User: The target is the CxC6 like cysteine cluster associated with KDZ domain-containing protein from Sistotremastrum, possibly a single domain of it.

Target sequence: MCQRVMTGQKYVCGHFIPVQVAATIDCGNRRCEKSINHPDHCHRVGCTTRWGPDKEQIVETVAQRCRSCESFEHGHADRR

Starting minibinder: SPSVFEEKLDILEEFKDNKIIRLQFEGKEYTVREMIEKAEKYDFSSLSDRIRKYFKAQIKILKELKNQ

Predicted structure:
Amino acid sequence: MCQRVMTGQKYVCGHFIPVQVAATIDCGNRRCEKSINHPDHCHRVGCTTRWGPDKEQIVETVAQRCRSCESFEHGHADRR
Amino acid sequence: SPSVFEEKLDILEEFKDNKIIRLQFEGKEYTVREMIEKAEKYDFSSLSDRIRKYFKAQIKILKELKNQ
Repeated sequence: MCQRVMTGQKYVCGHFIPVQVAATIDCGNRRCEKSINHPDHCHRVGCTTRWGPDKEQIVETVAQRCRSCESFEHGHADRR
Repeated sequence: SPSVFEEKLDILEEFKDNKIIRLQFEGKEYTVREMIEKAEKYDFSSLSDRIRKYFKAQIKILKELKNQ
């Protein structure tokens, strides 16, 4: 499967928050719809339509907890 | 900055015949050769901090691929 490289920020809580796709790693498989090697008018059954797991590229570290972690901590008194 | 842009051009040239990696810019996807051609036509003399960081990320991705 083709794989995306996601740029993003890493927070002190250890969570990676994606911001933007920077690159695509092409698997080269003709039966992968995401590959440039996939035929334009493919009628085959079973061609993959899915991305593989994203590759994370940290472009910035943030010296605080991510928004979700802060919301969970501040929401201890009510549902979130 | 010119230094980040120059570094990007240098690393792109090393990958110009590579068909495994494609790069994004402004919501569009390009081969390495297409990115080199676009870089020759665009005025990158002044880069915002956001674009500079993005170019640095792409340079890092390519350097990691080179060292495999």

Expert: All structures and binding effects discussed here are computed predictions, and none has been measured.

User: The first step gives the binder isoleucine in place of Lys53, which forms a salt bridge with the target's Glu60, and glutamate in place of Ile61, which rests on the target's Val5 and Ala23. What happens?

Expert: Computed binding is about unchanged. Ile53 meets the target's Val59, while Glu61 keeps Val5, pairs with Lys55 and hydrogen-bonds to Gln57. One salt bridge may offset the other. Only a higher-ranking step is carried forward, so the starting design remains the current lead.

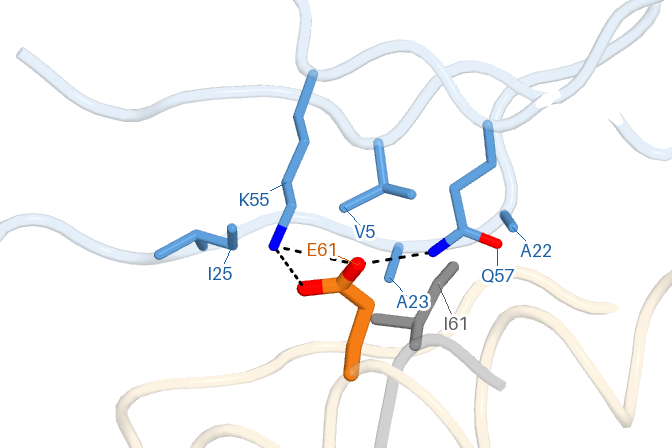
Glutamate in place of Ile61 near the target's Val5, Lys55 and Gln57, with the old side chain gray, the new one orange and target residues blue. The close-ups each come from a single predicted structure, whose polar contacts are dashed; the text follows the consensus of the predictions, so the two can differ.

User: What about leucine in place of Ile21, isoleucine in place of Leu23 and aspartate in place of Glu64? Ile21 lies against the target's Ala23 and Ile25; the others only graze the target.

Expert: The design ranks far lower, with no reliable binding pose. Positions 21 and 23 sit on the binder's first strand, where side-chain branching may matter, but no swap is isolated.

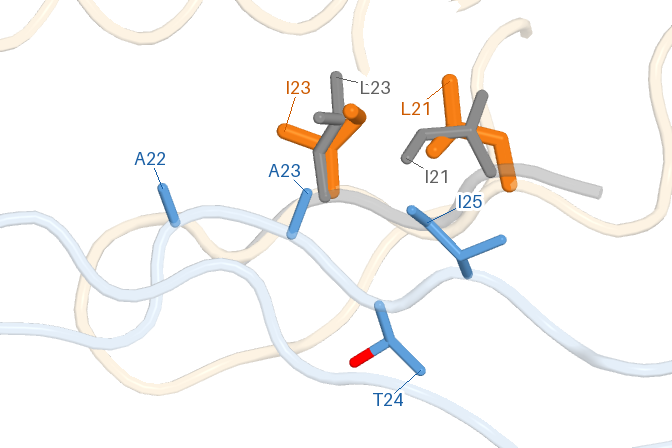
Leucine in place of Ile21 and isoleucine in place of Leu23, beside the target's Ala23 and Ile25.

User: Next, asparagine in place of Arg22 and glutamine in place of both Glu29 and Lys60. Arg22 bonds to the backbone of the target's Thr24 and Lys34, touches Ile36 and forms a salt bridge with Asp26. Glu29 hydrogen-bonds to the target's Thr24, and Lys60 touches its Gln57.

Expert: This is predicted to weaken binding sharply, leaving the pose uncertain. Asparagine is short and neutral, so losing the salt bridge is a plausible contributor.

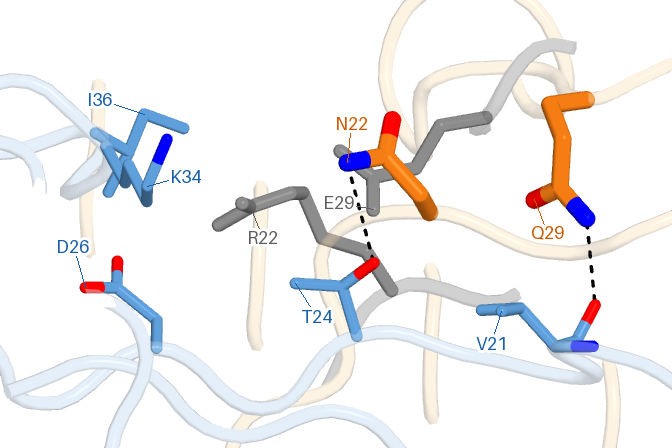
Asparagine in place of Arg22 and glutamine in place of Glu29, near the target's Thr24 and Asp26.

User: And proline in place of Gln24, with phenylalanine in place of Tyr54? Gln24 touches the target's Val21 and pairs backbones with Ala22. Tyr54 covers the target's Gln20 and Ala22 and bonds to Val21's backbone.

Expert: The calculation strongly disfavors it and finds no convincing pose. Proline has no backbone NH and fits strands poorly, so it probably disrupts the pairing, though the lost tyrosine hydroxyl could contribute.

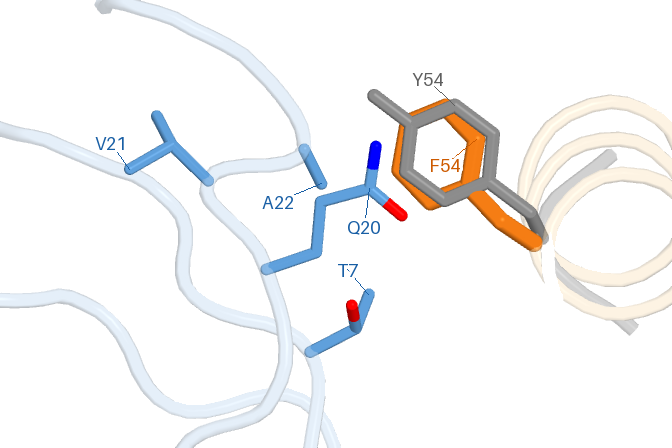
Phenylalanine in place of Tyr54, by the target's Gln20, Val21 and Ala22.

User: Take arginine in place of Ile20, a loop residue pairing backbones with the target's Asp26, and isoleucine in place of Arg22, that aspartate's salt-bridge partner.

Expert: Computed binding goes down steeply, and the binder cannot be placed with confidence. A positive charge at 20 apparently cannot substitute for one at 22.

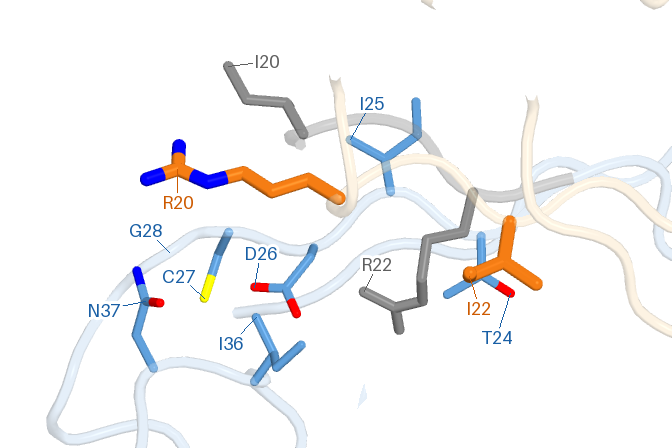
Isoleucine in place of Arg22 and arginine in place of Ile20, near the target's Asp26 and Ile36.

User: How about alanine in place of Lys53, which pairs with the target's Glu60, and arginine in place of Ala57, which skims its Thr7, Gln57 and Val59?

Expert: That ranks lower. Arg57 reaches the target's Val59, but the salt bridge disappears and the binder's Tyr54 loses its contacts. The bulky arginine may push the third helix, which carries these residues, out of position.

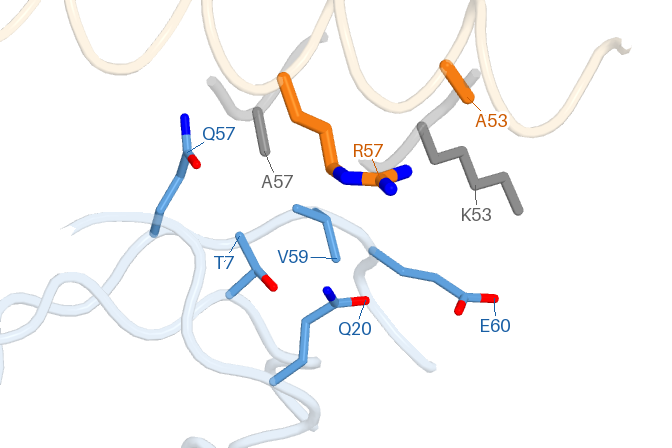
Arginine in place of Ala57 and alanine in place of Lys53, near the target's Val59 and Glu60.

User: Now phenylalanine in place of Gln24, which contacts the target's Val21 and Ala22, and tryptophan in place of Ile61, which contacts its Val5 and Ala23.

Expert: The pair is predicted to destabilize the complex greatly. Phe24 spreads from the target's Val21 to Thr24, and Trp61 adds Ile25, Lys55 and Gln57, while the binder's Ile21, Tyr54 and Lys60 each lose something. Crowding is possible, but the contacts don't explain so large a drop.

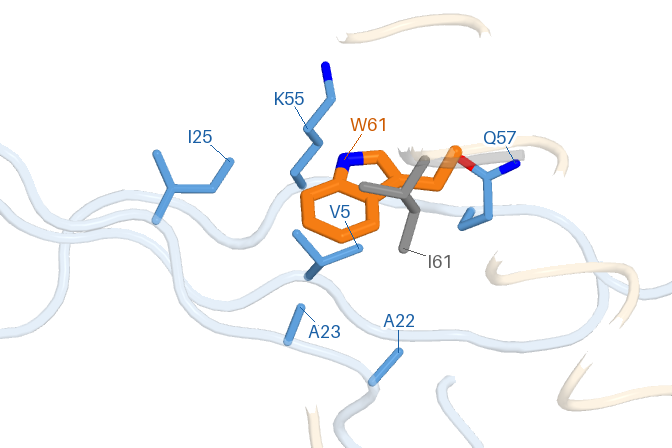
Tryptophan in place of Ile61, among the target's Val5, Ala23, Ile25, Lys55 and Gln57.

User: What of phenylalanine in place of Ile20 and histidine in place of Gln24? The old residues pair backbones with the target's Asp26 and Ala22, respectively, and Gln24 also touches its Val21.

Expert: This is predicted to strengthen binding and becomes the current lead. Both backbone pairings survive. Phe20 lies across the target's Asp26, Gly28 and Ile36, while His24 covers Val21 through Ala23 and hydrogen-bonds to Thr24. A flat ring probably suits the open surface at glycine, and histidine combines packing with polarity. The credit cannot be divided.

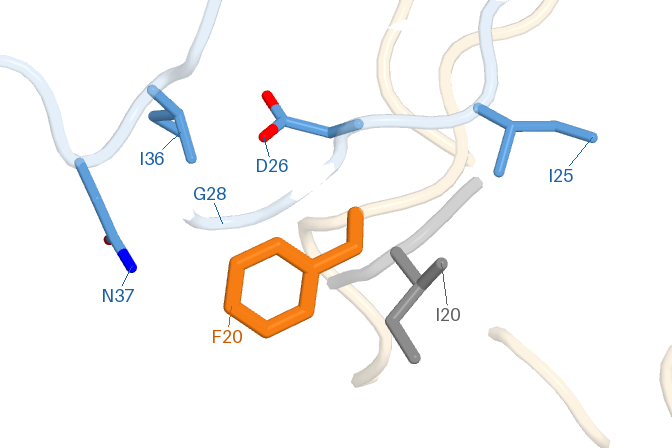
Phenylalanine in place of Ile20, beside the target's Asp26, Gly28 and Ile36.

User: Then lysine in place of Tyr54, glutamine in place of Ile61 and methionine in place of Leu65? Tyr54 contacts the target's Gln20 through Ala22, Ile61 now meets its Val5 and Gln57, and Leu65 brushes its Ile25.

Expert: It ranks far below the current lead. Lys54 and Met65 make no lasting contact, Gln61 only grazes the target's Gln57, and the binder's Glu29 loses its hydrogen bond. The helix seems to lose its nonpolar footing.

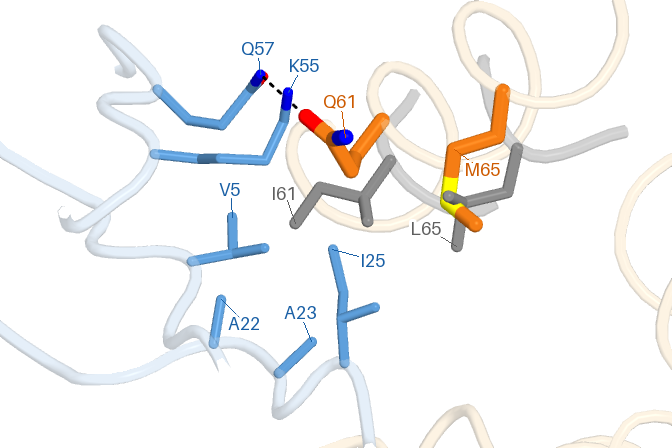
Glutamine in place of Ile61 and methionine in place of Leu65, near the target's Val5, Ile25 and Gln57.

User: Consider serine in place of Ile21, which leans on the target's Ile25, and asparagine in place of Gln58, which bonds to the backbone of its Ala22.

Expert: Predicted binding falls heavily, with no dependable pose. Serine offers little nonpolar surface, and asparagine may be too short to make the glutamine's bond.

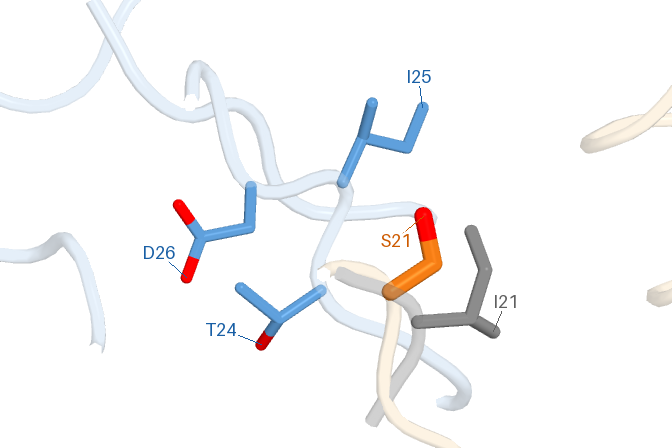
Serine in place of Ile21, near the target's Thr24, Ile25 and Asp26.

User: What about isoleucine in place of Val4, phenylalanine in place of Arg50 and leucine in place of Tyr54? Only Tyr54 steadily contacts the target, at Gln20 through Ala22.

Expert: The calculation disfavors this step. None of the new residues holds a contact. Losing the tyrosine's contacts may matter, but the other swaps could be what keeps the leucine away.

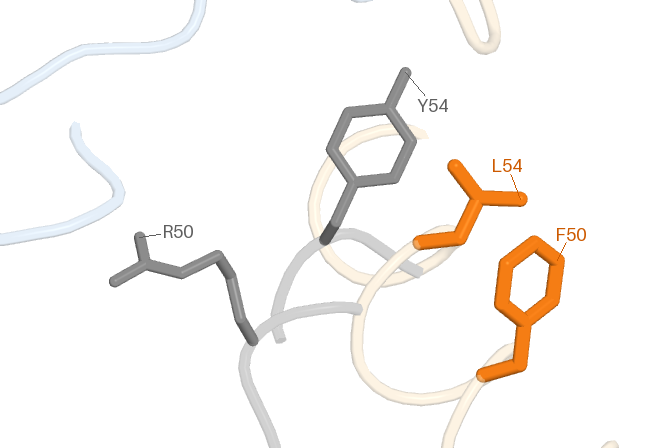
Leucine in place of Tyr54 and phenylalanine in place of Arg50, with the old binder laid onto the new pose and no target residue close enough to draw.

User: And glutamate in place of Ile21, which touches the target's Ile25, with glutamine in place of Arg22, which engages its Thr24, Asp26 and Lys34?

Expert: The variant ranks much lower and has no trustworthy pose. It removes a positive charge and adds a negative one near the target's Asp26, probably a poor match.

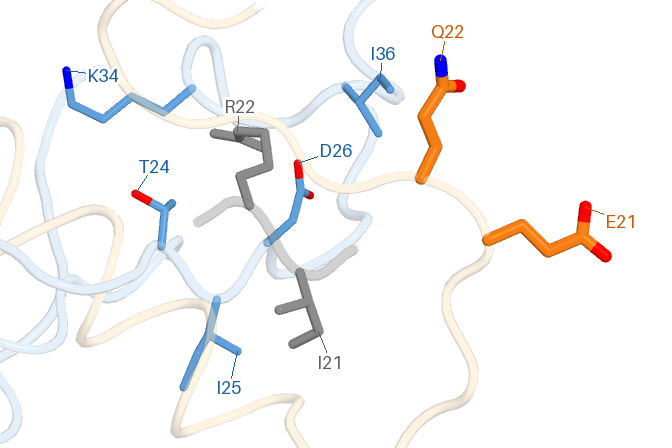
Glutamine in place of Arg22 and glutamate in place of Ile21, laid onto the earlier pose near the target's Ile25 and Asp26.

User: Next, tryptophan in place of Arg22, phenylalanine in place of Leu23 and arginine in place of Lys60. Arg22 pairs with the target's Asp26, Leu23 skims its Ala22 and Ala23, and Lys60 touches its Gln57.

Expert: Computed binding goes down a long way. Phe23 meets the target's Ala23 and Arg60 bonds to its Ile58 backbone, but Trp22 keeps only the backbone pairing with Thr24. The binder's Glu29 and Tyr54 also lose hydrogen bonds. The missing salt bridge likely contributes.

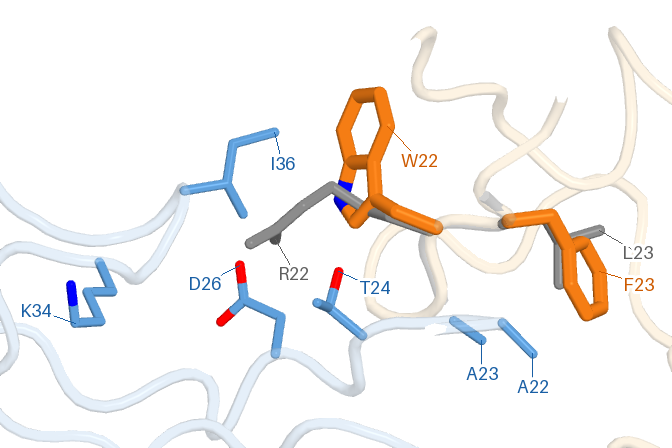
Tryptophan in place of Arg22 and phenylalanine in place of Leu23, near the target's Ala23, Thr24 and Asp26.

User: How does asparagine in place of both Phe20 and His24 fare? Phe20 covers the target's Asp26, Gly28 and Ile36, and His24 contacts its Val21 through Thr24.

Expert: It is predicted to weaken binding. The backbone pairings remain, but contacts with the target's Gly28, Ile36, Ala23 and Thr24 vanish, suggesting that the rings add something beyond strand pairing.

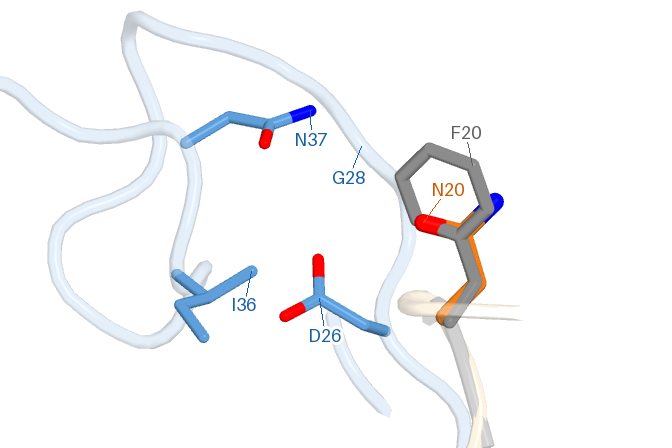
Asparagine in place of Phe20, near the target's Asp26, Gly28 and Ile36.

User: Now leucine in place of Tyr54, arginine in place of Lys60 and glutamate in place of Leu65. Tyr54 contacts the target's Gln20 through Ala22, Lys60 its Gln57, and Leu65 just reaches its Ile25.

Expert: The calculation favors this step, making it the current lead. Leu54 rests on the target's Gln20 and Ala22, Arg60 adds a bond to its Ile58 backbone, and Glu65 touches its Ile25 and forms a salt bridge with Lys55. The binder's Phe20 gains the target's Asn37, while Ile21 and Arg22 shed some contacts. The new polar links plausibly outweigh the losses. Leu54 and Arg60 each appeared in lower-ranking designs, so context evidently matters.

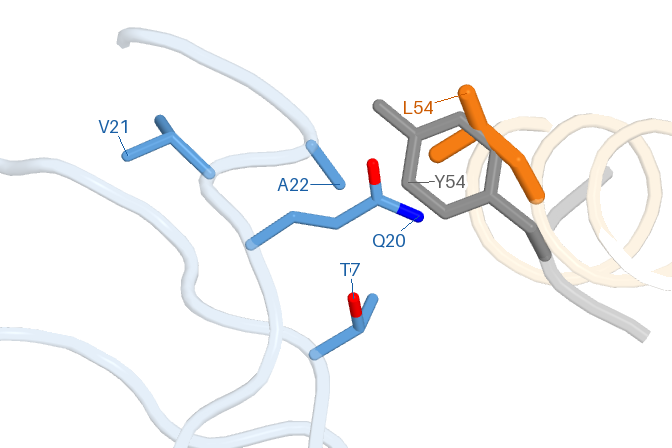
Leucine in place of Tyr54, by the target's Gln20, Val21 and Ala22.

User: What about lysine in place of Phe5 and tyrosine in place of Phe44? Neither old residue has a steady target contact.

Expert: This is predicted to destabilize the complex severely. The new residues stay off the target too, and small shifts elsewhere don't explain the drop. Lysine in the first helix may disturb the binder's own core.

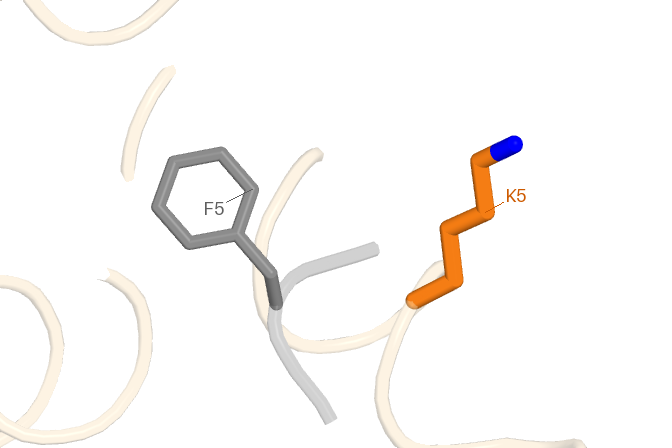
Lysine in place of Phe5, with the old binder laid onto the new pose and no target residue close enough to draw.

User: And methionine in place of both Phe15, which lies off the interface, and Arg50, which grazes the target's Gln20?

Expert: That ranks far lower. Neither methionine holds the target, the pose shifts, and the binder's Lys19, Glu29 and Leu54 lose contacts. The effect is probably indirect, perhaps through the binder's internal packing.

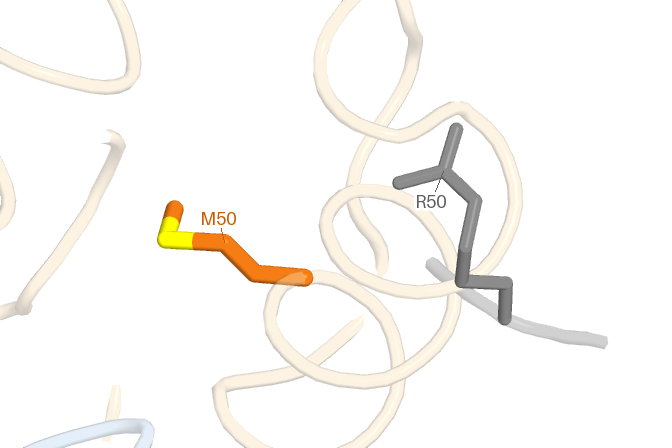
Methionine in place of Arg50, with the old binder laid onto the new pose and no target residue close enough to draw.

User: Take leucine in place of Arg22, which pairs with the target's Thr24 and Asp26, and phenylalanine in place of Leu23, which brushes its Ala22 and Ala23.

Expert: Computed binding goes down. Leu22 retains only the backbone pairing. Phe23 settles on the target's Ala23, but the binder's Ile61 leaves it, and Lys19 and Phe20 lose contacts. Again, the lost salt bridge is a likely factor.

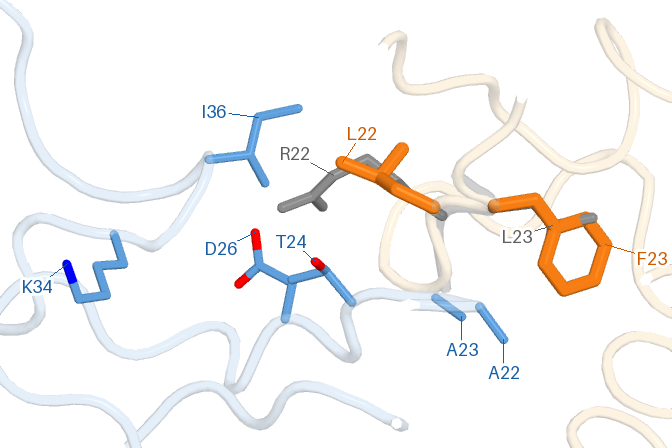
Leucine in place of Arg22 and phenylalanine in place of Leu23, near the target's Ala23, Thr24 and Asp26.

User: What of serine in place of Glu6, arginine in place of Glu26 and isoleucine in place of Tyr42? None of these binder residues steadily touches the target.

Expert: The ranking holds about level, so the current lead stays. The new residues also remain clear of the target, which may explain the tolerance. The binder's Lys53 gains the target's Val59, while Arg60 loses its Gln57.

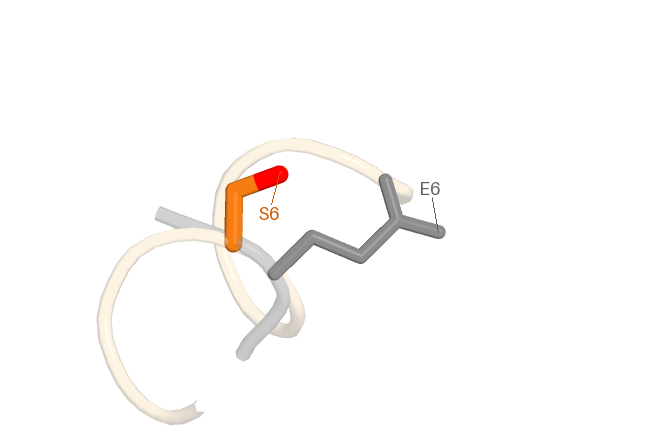
Serine in place of Glu6, with no target residue close enough to draw.

User: Which design ranks highest overall?

Expert: The one carrying Phe20, His24, Leu54, Arg60 and Glu65. It ranks far above the start, with a confidently predicted interface.

Its sequence: SPSVFEEKLDILEEFKDNKFIRLHFEGKEYTVREMIEKAEKYDFSSLSDRIRKLFKAQIRILKEEKNQ

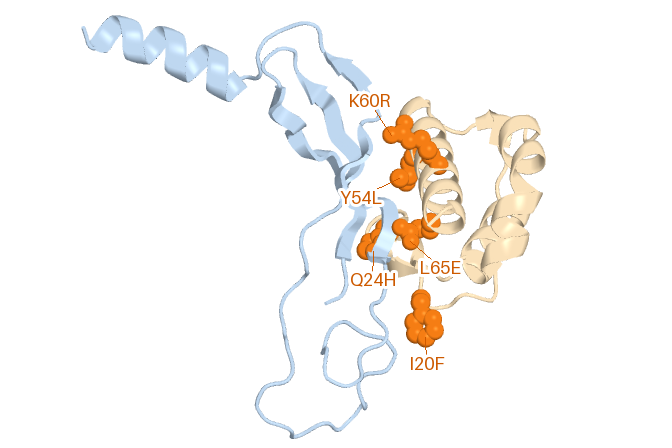
The whole final complex, with the target pale blue, the binder pale orange and side chains that differ from the start as orange spheres.

User: What does this target want from a binder?

Expert: The predictions favor a strand whose positions 20, 22 and 24 pair backbones with the target's Asp26, Thr24 and Ala22. They favor an aromatic ring at 20 over the target's Gly28 and Ile36, arginine at 22 for its Asp26, and histidine at 24 joining the binder's Glu29 in bonding to Thr24.

Along the third helix, they favor moderately sized nonpolar side chains at 54 and 61, against the target's Ala22, Val5 and Ala23, although a design with Glu61 is tolerated. The binder's Gln58 and Arg60 supply long polar side chains to reach target backbone, and Glu65 complements the target's Lys55.

The calculation disfavors designs that replace the binder's Arg22 or Ile21, put proline in the strand, combine Phe24 with Trp61, or alter Phe5 or Phe15 away from the interface. Because the swaps come in groups, each single-position preference remains an inference.